# Reading an antibody interface with RimI

Target, the ribosomal protein S18 acetylase RimI from Cognatishimia (possibly one domain of it): MILQIRPAVASDVDETRDILTASQGHQPWLSRLRFWQSTRSYCDMMVRRGWVKVAVNSGHILGFLARDQQYIHALYVARDNRGQHIGHHLLRDAQMQEVALELCTAQSNAGAQRFYLREGFREIARSSGWQNDRQEPDIRYRWERGAL

Starting antibody Fv: VH: EVKLHQSGAELVNPGASVKISCKAPGYTFTSYAIEWVKQRPGHGLEWIGEINPGAGYTNYNEKFKDKATFTADTSSNTAYMQLSSLTSDDSAVYYCAKDSRMYWGQGTTVTVSS VL: DIELTQSPSSMYASLGERVTITCKASQDIYFFENWFQQKPGKSPKTLIYHTSLLADGVPSRFSGSGSGQDYSLIISSLEFEDMGIYYCLQMFKDPSTFGGGTKLELK

In silico complex, binder last:
Amino acid sequence: MILQIRPAVASDVDETRDILTASQGHQPWLSRLRFWQSTRSYCDMMVRRGWVKVAVNSGHILGFLARDQQYIHALYVARDNRGQHIGHHLLRDAQMQEVALELCTAQSNAGAQRFYLREGFREIARSSGWQNDRQEPDIRYRWERGAL
Amino acid sequence: EVKLHQSGAELVNPGASVKISCKAPGYTFTSYAIEWVKQRPGHGLEWIGEINPGAGYTNYNEKFKDKATFTADTSSNTAYMQLSSLTSDDSAVYYCAKDSRMYWGQGTTVTVSS
Amino acid sequence: DIELTQSPSSMYASLGERVTITCKASQDIYFFENWFQQKPGKSPKTLIYHTSLLADGVPSRFSGSGSGQDYSLIISSLEFEDMGIYYCLQMFKDPSTFGGGTKLELK
């Protein structure tokens, strides 16, 4: 498989929106989408700001990661491409460019928790979630380059 | 290292145009947006808009859409903002910034003579 | 447009003092909130992004917190070079907007 990771451009917004829409609301970052005007406008904003890297094979986007510096806003993989390590490659690309990364995910999302722990993140905080848009408990994860 | 360097101060006549440059070395210029911000004494900071040279976007604050025009030259890693039909209200310090306004240029003072 | 109200608008503080500056948004901004410092005659310098993340090269005496509509910048032990004007910024909704500033002066 020839996987290319590159910055997103305007023509990628619709595929990025489709991946995000298909992912269902099991990730904590999705709860913040219901207060954005639309899923497309949220993806458009992230691409405009230069936050988005896409993983591409044969002209198709298989997944994307959006981050502002050290904070990861979104990481999604197309359903038909799960098990191909696309999430790992996207996250590795970010880890090569930053000395630390942080994100939040729901305490109810065991799959995301297992993924980030496997990728070298550690829990640094929990919250009851009363102030987030879903009012669900969340977990803040941090990765640091070279940490024991 | 990211260091944004802007063009020098401008003294201009009312009704004229001015073009401010923002040279942005030290990172992949086409991967990130450049933001433009206006600061006037007593009026604080105002977001003018943004250009992402690689993503093919410009996005303007509605307040400035008829005042400002953004361009970029990827061969010189330079973003530009042109201000048109200048009035005294356009006298201000203008900043470029990168990465969620993490890195700021030194500012360009524009003075519109009376 | 989302309005940001900073408090206080100005203050005097002593070296070594703990300083807290607040920023209240007119609606929830969901952690899309930054803090900047500007010294007289200088360009702004980003201190905090995404509510609580320290910008590169910023001393650890600076910290940020908040959620929803209510955000704070904290200087744990004020130093001489911390004099200037502090601004909050929201990036949740276009147009991005800035607070009115807090002028911090040393006694």

Antibody residues are marked HC (heavy chain) or LC (light chain), and unmarked residues belong to the target. Numbering runs sequentially along each chain.

The site spans helices, strands and loops. It includes the basic pair Arg48 and Arg49, a stretch from Asp68 to Tyr71, and the loop residues Phe35, Trp36, Trp51 and Asp133.

All structures and binding changes here are computed by a model that rates predicted interfaces; none is measured. Each trial mutates the parent, the best design so far.

## Trial 1

What does LC p.Leu53Glu + LC p.Ser96Gln do?

Result: The pair is predicted to be very harmful, so the parent stays. LC Leu53 lies against Tyr71 and Glu102, while LC Ser96 only grazes Arg49. The variant cannot be placed reliably, so repulsion between the new carboxylate and Glu102 is only a possibility.

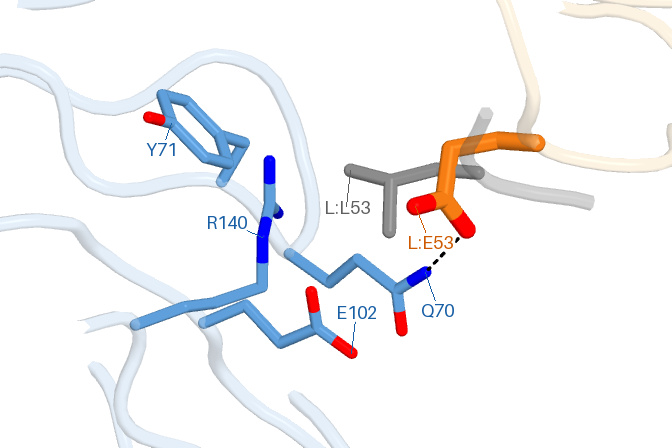
LC p.Leu53Glu near Tyr71 and Glu102, with the old side chain gray, the new one orange and target residues blue. Only one of the repeated predictions is pictured each time, with dashes for its possible hydrogen bonds; only those that persist from model to model count as bonds in the text.

## Trial 2

How does HC p.Gly54Lys + HC p.Ser100Asp fare?

Result: It is far inferior by the score and is dropped. In the parent, HC Gly54 skims Val9 and HC Ser100 hydrogen-bonds to Asp68. No dependable pose emerges, though an acid facing Asp68 is plausibly unfavorable.

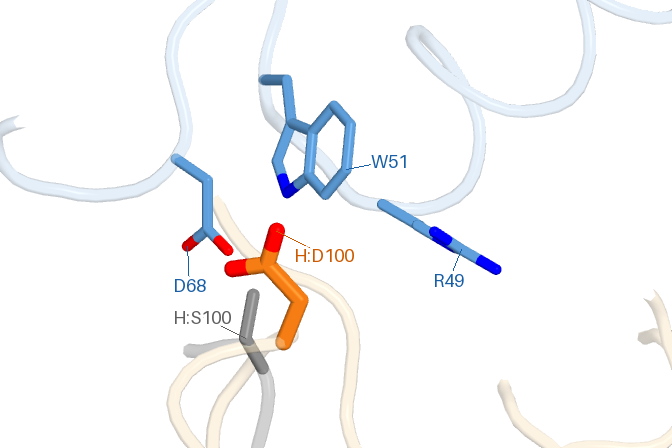
HC p.Ser100Asp near Arg49, Trp51 and Asp68, overlaid on the parent's pose.

## Trial 3

What follows from HC p.Asp99Met + LC p.Tyr30His?

Result: This variant is expected to be a much stronger binder and becomes the parent. LC His30 keeps the tyrosine's contact with Phe35 and turns packing against Asp133 into a hydrogen bond. HC Met99 loses the aspartate's Gln69 contact, but HC Ser100 gains a backbone hydrogen bond there, and packing develops at Arg48 and Met45. Either mutation could be responsible.

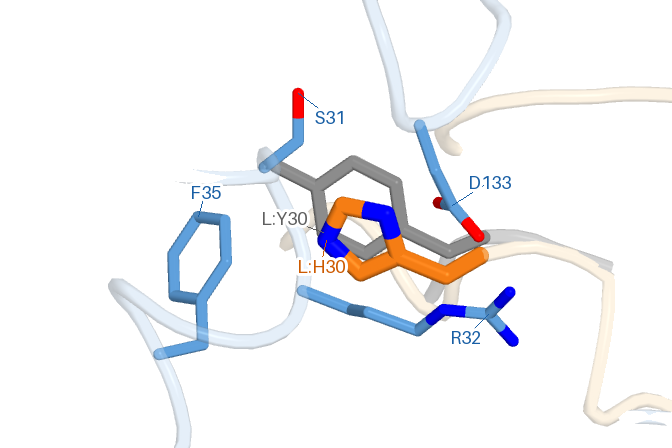
LC p.Tyr30His near Phe35 and Asp133.

## Trial 4

What is the effect of HC p.Ala55Ser + LC p.Leu53Phe + LC p.Met91Tyr?

Result: The set is predicted to be very harmful and is discarded. In the parent, HC Ala55 and LC Met91 make backbone hydrogen bonds to Ala10 and Arg49, respectively, and LC Leu53 meets Tyr71 and Glu102. All three side chains grow, but without a credible pose, crowding remains a guess.

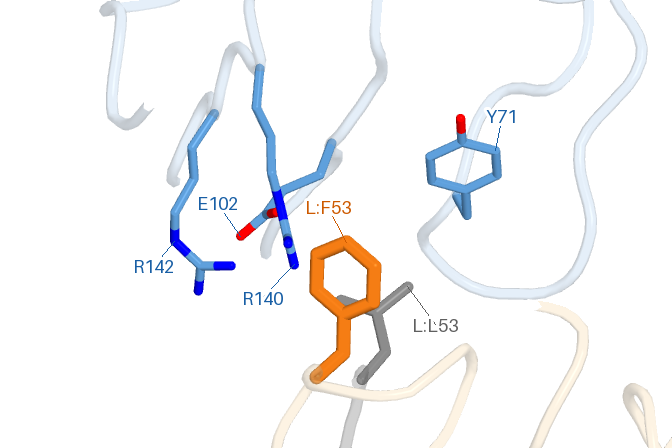
LC p.Leu53Phe near Tyr71 and Glu102.

## Trial 5

How does HC p.Ala55Ser + HC p.Met102Ala compare?

Result: It is far inferior by the score, and the parent stands. HC Ser55 loses the backbone bond to Ala10, and LC Phe32 leaves Met45. HC position 102 has no stable target contact before or after. The lost bond is a likely cause, although shrinking HC Met102 could act indirectly.

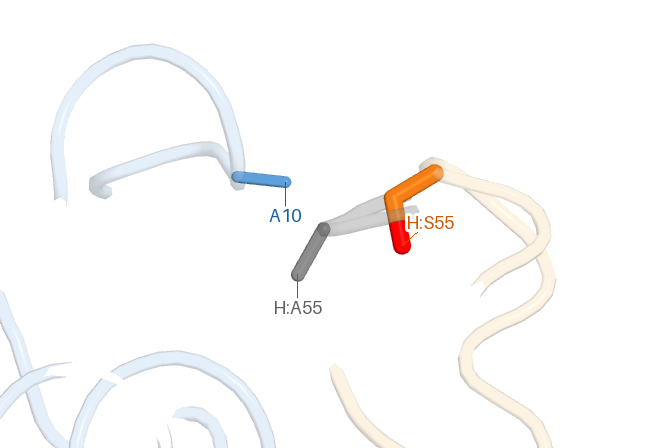
HC p.Ala55Ser beside Ala10, with the parent overlaid on the variant's pose.

## Trial 6

What happens with LC p.His30Arg + LC p.Tyr49His + LC p.Met91Asp?

Result: A much weaker binder is expected, so nothing carries forward. Each replaced residue makes a hydrogen bond: LC His30 to Asp133, LC Tyr49 to the Gln70 backbone, and LC Met91 to Arg49. With no reliable model of the complex, the cause is unresolved.

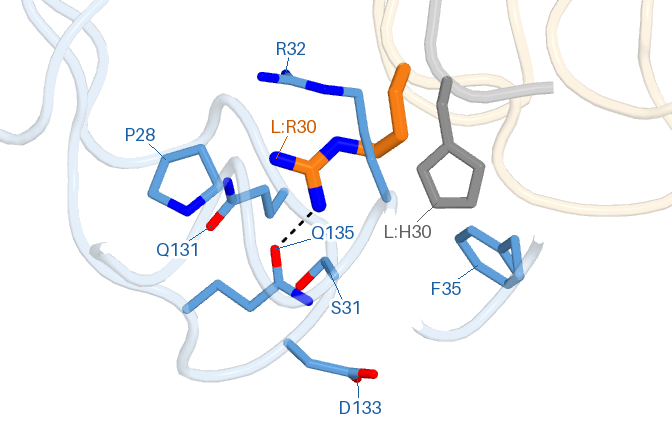
LC p.His30Arg near Arg32, Phe35 and Asp133.

## Trial 7

What does LC p.Met91Glu + LC p.Phe92Glu + LC p.Lys93Phe bring?

Result: The trio is predicted to be very harmful and is dropped. LC Glu91 retains the backbone bond to Arg49 but loses methionine's packing and puts negative charge near Asp68. LC Glu92 gives up packing against Phe35 and Trp36, while LC position 93 still only brushes Phe35. Repulsion and lost nonpolar contact may both contribute.

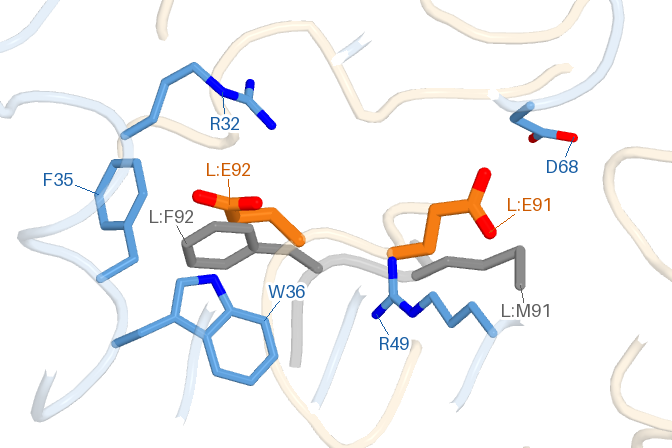
LC p.Met91Glu + LC p.Phe92Glu near Phe35, Trp36, Arg49 and Asp68.

## Trial 8

How does HC p.Arg101Pro + LC p.Phe31Gln + LC p.Phe92Leu perform?

Result: It is superior by the score and becomes the parent. HC Pro101 rests against Gln69, which the arginine hardly reaches. HC Met99 now packs against Arg49 and Trp51, although HC Ser100 loses its bond to Gln69. LC Leu92 preserves contact with Phe35 and Trp36, while LC Gln31 gives up packing on Asn132. Proline may settle the heavy chain's third binding loop, but its effect is not isolated.

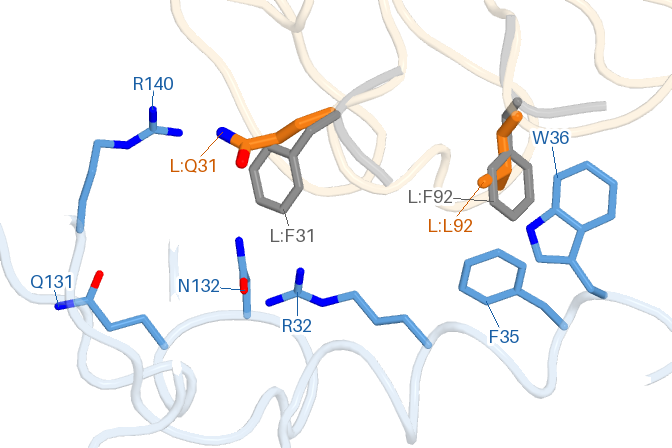
LC p.Phe31Gln + LC p.Phe92Leu near Phe35, Trp36, Asn132 and Arg140.

## Trial 9

What comes of HC p.Asn59Asp + HC p.Ser100Tyr?

Result: The variant is expected to be a much weaker binder and is set aside. HC Asp59 gains a salt bridge to Arg48, and HC Tyr100 a hydrogen bond to Arg49. However, serine's bonds to Trp51 and Asp68 vanish, and HC Met99 and LC Met91 stop packing against Arg49. The bulky ring may displace more than it supplies.

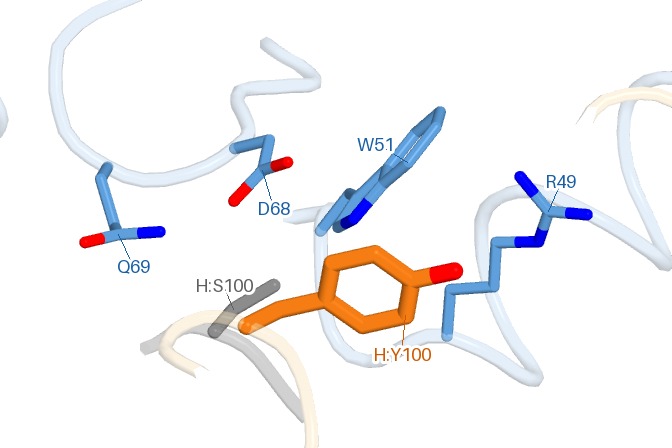
HC p.Ser100Tyr among Arg49, Trp51, Asp68 and Gln69.

## Trial 10

Where does HC p.Tyr57Leu + HC p.Asn59Gln + LC p.Leu92Met lead?

Result: The combination is predicted to be helpful and gives the next parent. HC Leu57 keeps the packing against Ala10, Val47 and Arg48 without tyrosine's hydrogen bond to Asp44. HC Gln59 stays on Arg48, where HC Asn52 adds packing, while LC Met92 largely withdraws from Phe35 and Trp36. A closer fit around Arg48 may outweigh those losses.

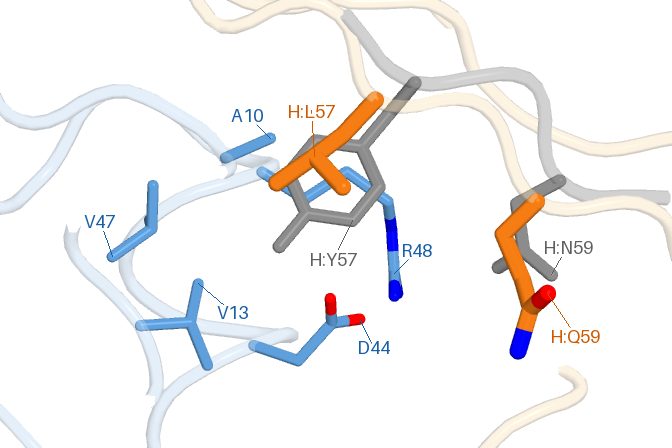
HC p.Tyr57Leu + HC p.Asn59Gln near Ala10, Asp44, Val47 and Arg48.

## Trial 11

What does HC p.Ser31Leu + LC p.Met91Arg do?

Result: The pair is predicted to be harmless but offers no gain, so the parent remains. HC Leu31 trades a faint Gly50 contact for packing on Pro7. LC Arg91 keeps the backbone bond to Arg49 without the packing, and HC Ala33 loses its own bond there. Gains and losses may cancel.

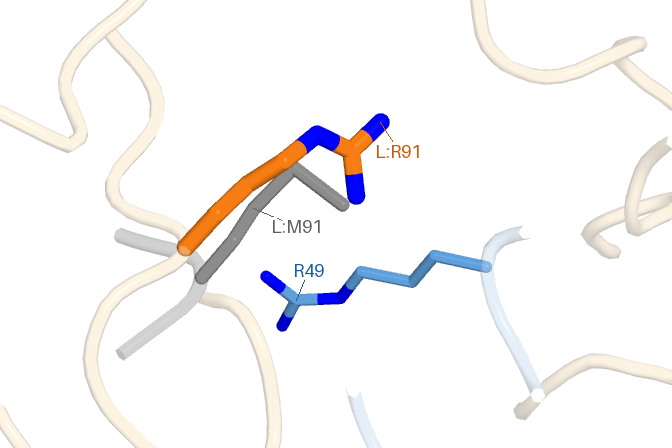
LC p.Met91Arg beside Arg49.

## Trial 12

How does LC p.Met91Glu + LC p.Lys93Asn + LC p.Asp94Ser fare?

Result: By the score it is far inferior, and it is discarded. LC Ser94 cannot keep aspartate's salt bridge to Arg48, and LC Glu91 and HC Ala33 lose Arg49 as the pose shifts. New contacts, including LC Asn93 against Phe35, apparently cannot replace the hold on the arginine pair.

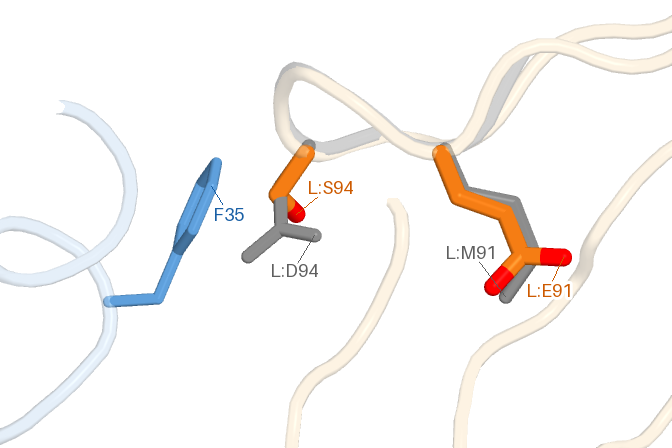
LC p.Met91Glu + LC p.Asp94Ser with Phe35, the parent overlaid on the variant's pose.

## Trial 13

What follows from LC p.His30Glu + LC p.Met92Leu?

Result: Predicted binding is about unchanged, and the parent is kept. LC Glu30 loses the hydrogen bond to Asp133, while LC Leu92 swaps a marginal Trp36 contact for equally faint ones with Tyr42 and Met45. The Asp133 bond thus seems dispensable here, which cautions against crediting it for trial 3.

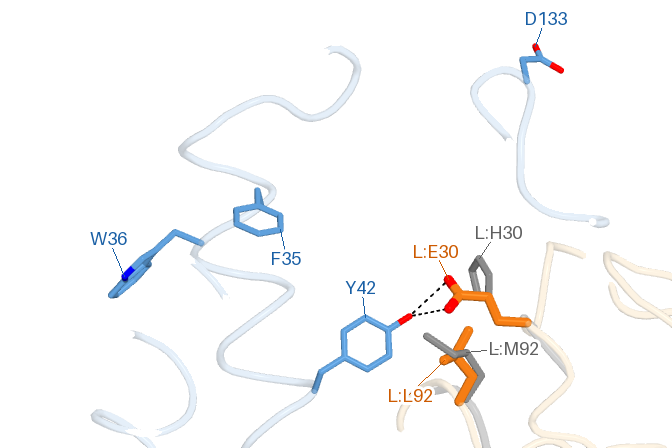
LC p.His30Glu + LC p.Met92Leu near Phe35, Trp36, Tyr42 and Asp133.

## Trial 14

What happens with HC p.Ala55Ser + HC p.Leu57Tyr + HC p.Pro101Arg?

Result: A much weaker binder is expected, and the parent stays. The backbone bond to Ala10 disappears again. HC Tyr57 loses leucine's packing on Ala10, Val47 and Arg48, and HC Arg101 loses Gln69. Serine at HC position 55 is a recurring suspect, though it is never tested alone.

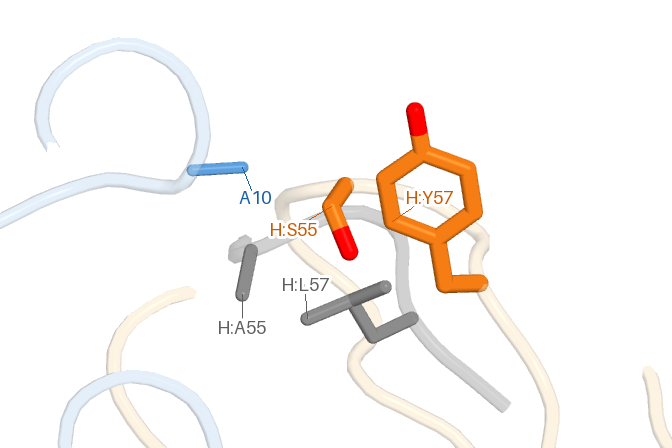
HC p.Ala55Ser + HC p.Leu57Tyr near Ala10, with the parent overlaid on the variant's pose.

## Trial 15

How does HC p.Thr58Ile + LC p.Leu53Phe + LC p.Lys93Ile compare?

Result: It is about level by the score and is not adopted. LC Phe53 extends leucine's Tyr71 contact to Gln70 and Glu102, while HC Ile58 and LC Ile93 merely graze Arg48 and Phe35. The added contacts bring no clear benefit, but the tolerated phenylalanine suggests that trial 4's trouble lies elsewhere.

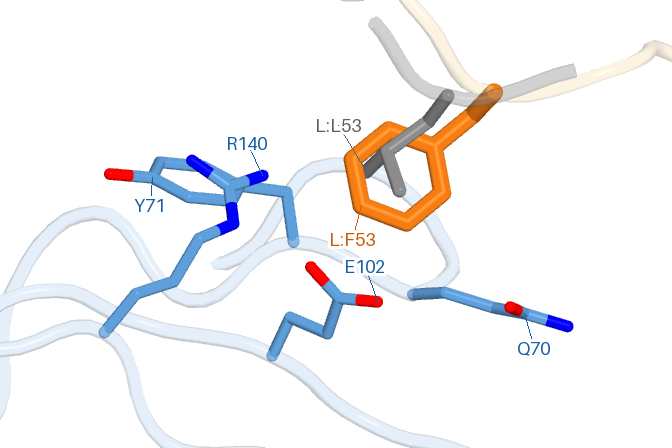
LC p.Leu53Phe near Gln70, Tyr71 and Glu102.

## The design and its target

The best design comes from trial 10 and is far superior to the start by the score. It carries HC p.Tyr57Leu + HC p.Asn59Gln + HC p.Asp99Met + HC p.Arg101Pro + LC p.Tyr30His + LC p.Phe31Gln + LC p.Phe92Met.

Its sequence: VH: EVKLHQSGAELVNPGASVKISCKAPGYTFTSYAIEWVKQRPGHGLEWIGEINPGAGLTQYNEKFKDKATFTADTSSNTAYMQLSSLTSDDSAVYYCAKMSPMYWGQGTTVTVSS VL: DIELTQSPSSMYASLGERVTITCKASQDIHQFENWFQQKPGKSPKTLIYHTSLLADGVPSRFSGSGSGQDYSLIISSLEFEDMGIYYCLQMMKDPSTFGGGTKLELK

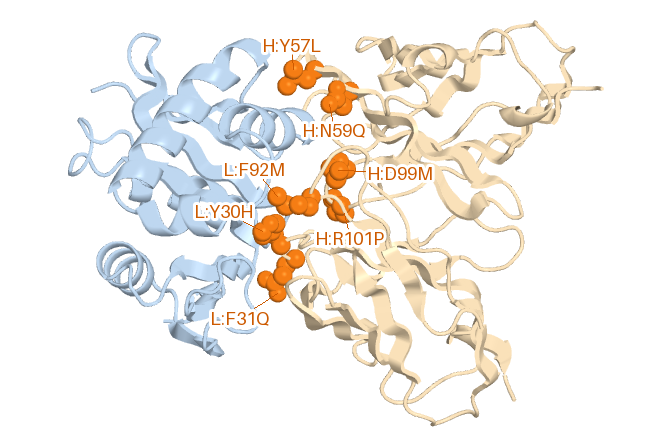
The whole final complex, with the target pale blue, the antibody pale orange and side chains that differ from the start as orange spheres.

The predictions favor a binder centered on Arg48 and Arg49. Acidic HC Glu50 and LC Asp94 pair with Arg48, while HC Asn52, HC Leu57 and HC Gln59 pack around it. Arg49 takes backbone bonds from HC Ala33 and LC Met91, plus nonpolar contact from both and from HC Met99.

Around that core, they favor small HC Ala55 against the Ala10 backbone, a compact hydroxyl at HC position 100 for Trp51 and Asp68, and HC Pro101 against Gln69. Aromatic LC Phe32 and LC Tyr49 cover Trp51 and the Asp68 stretch, while LC positions 30, 53 and 92 allow some variety.

Designs are disfavored when they place acids at LC positions 53, 91 or 92, put acid or bulk at HC position 100, carry serine at HC position 55, or remove the LC Asp94 salt bridge. Because every trial combines mutations, each of these preferences is an inference.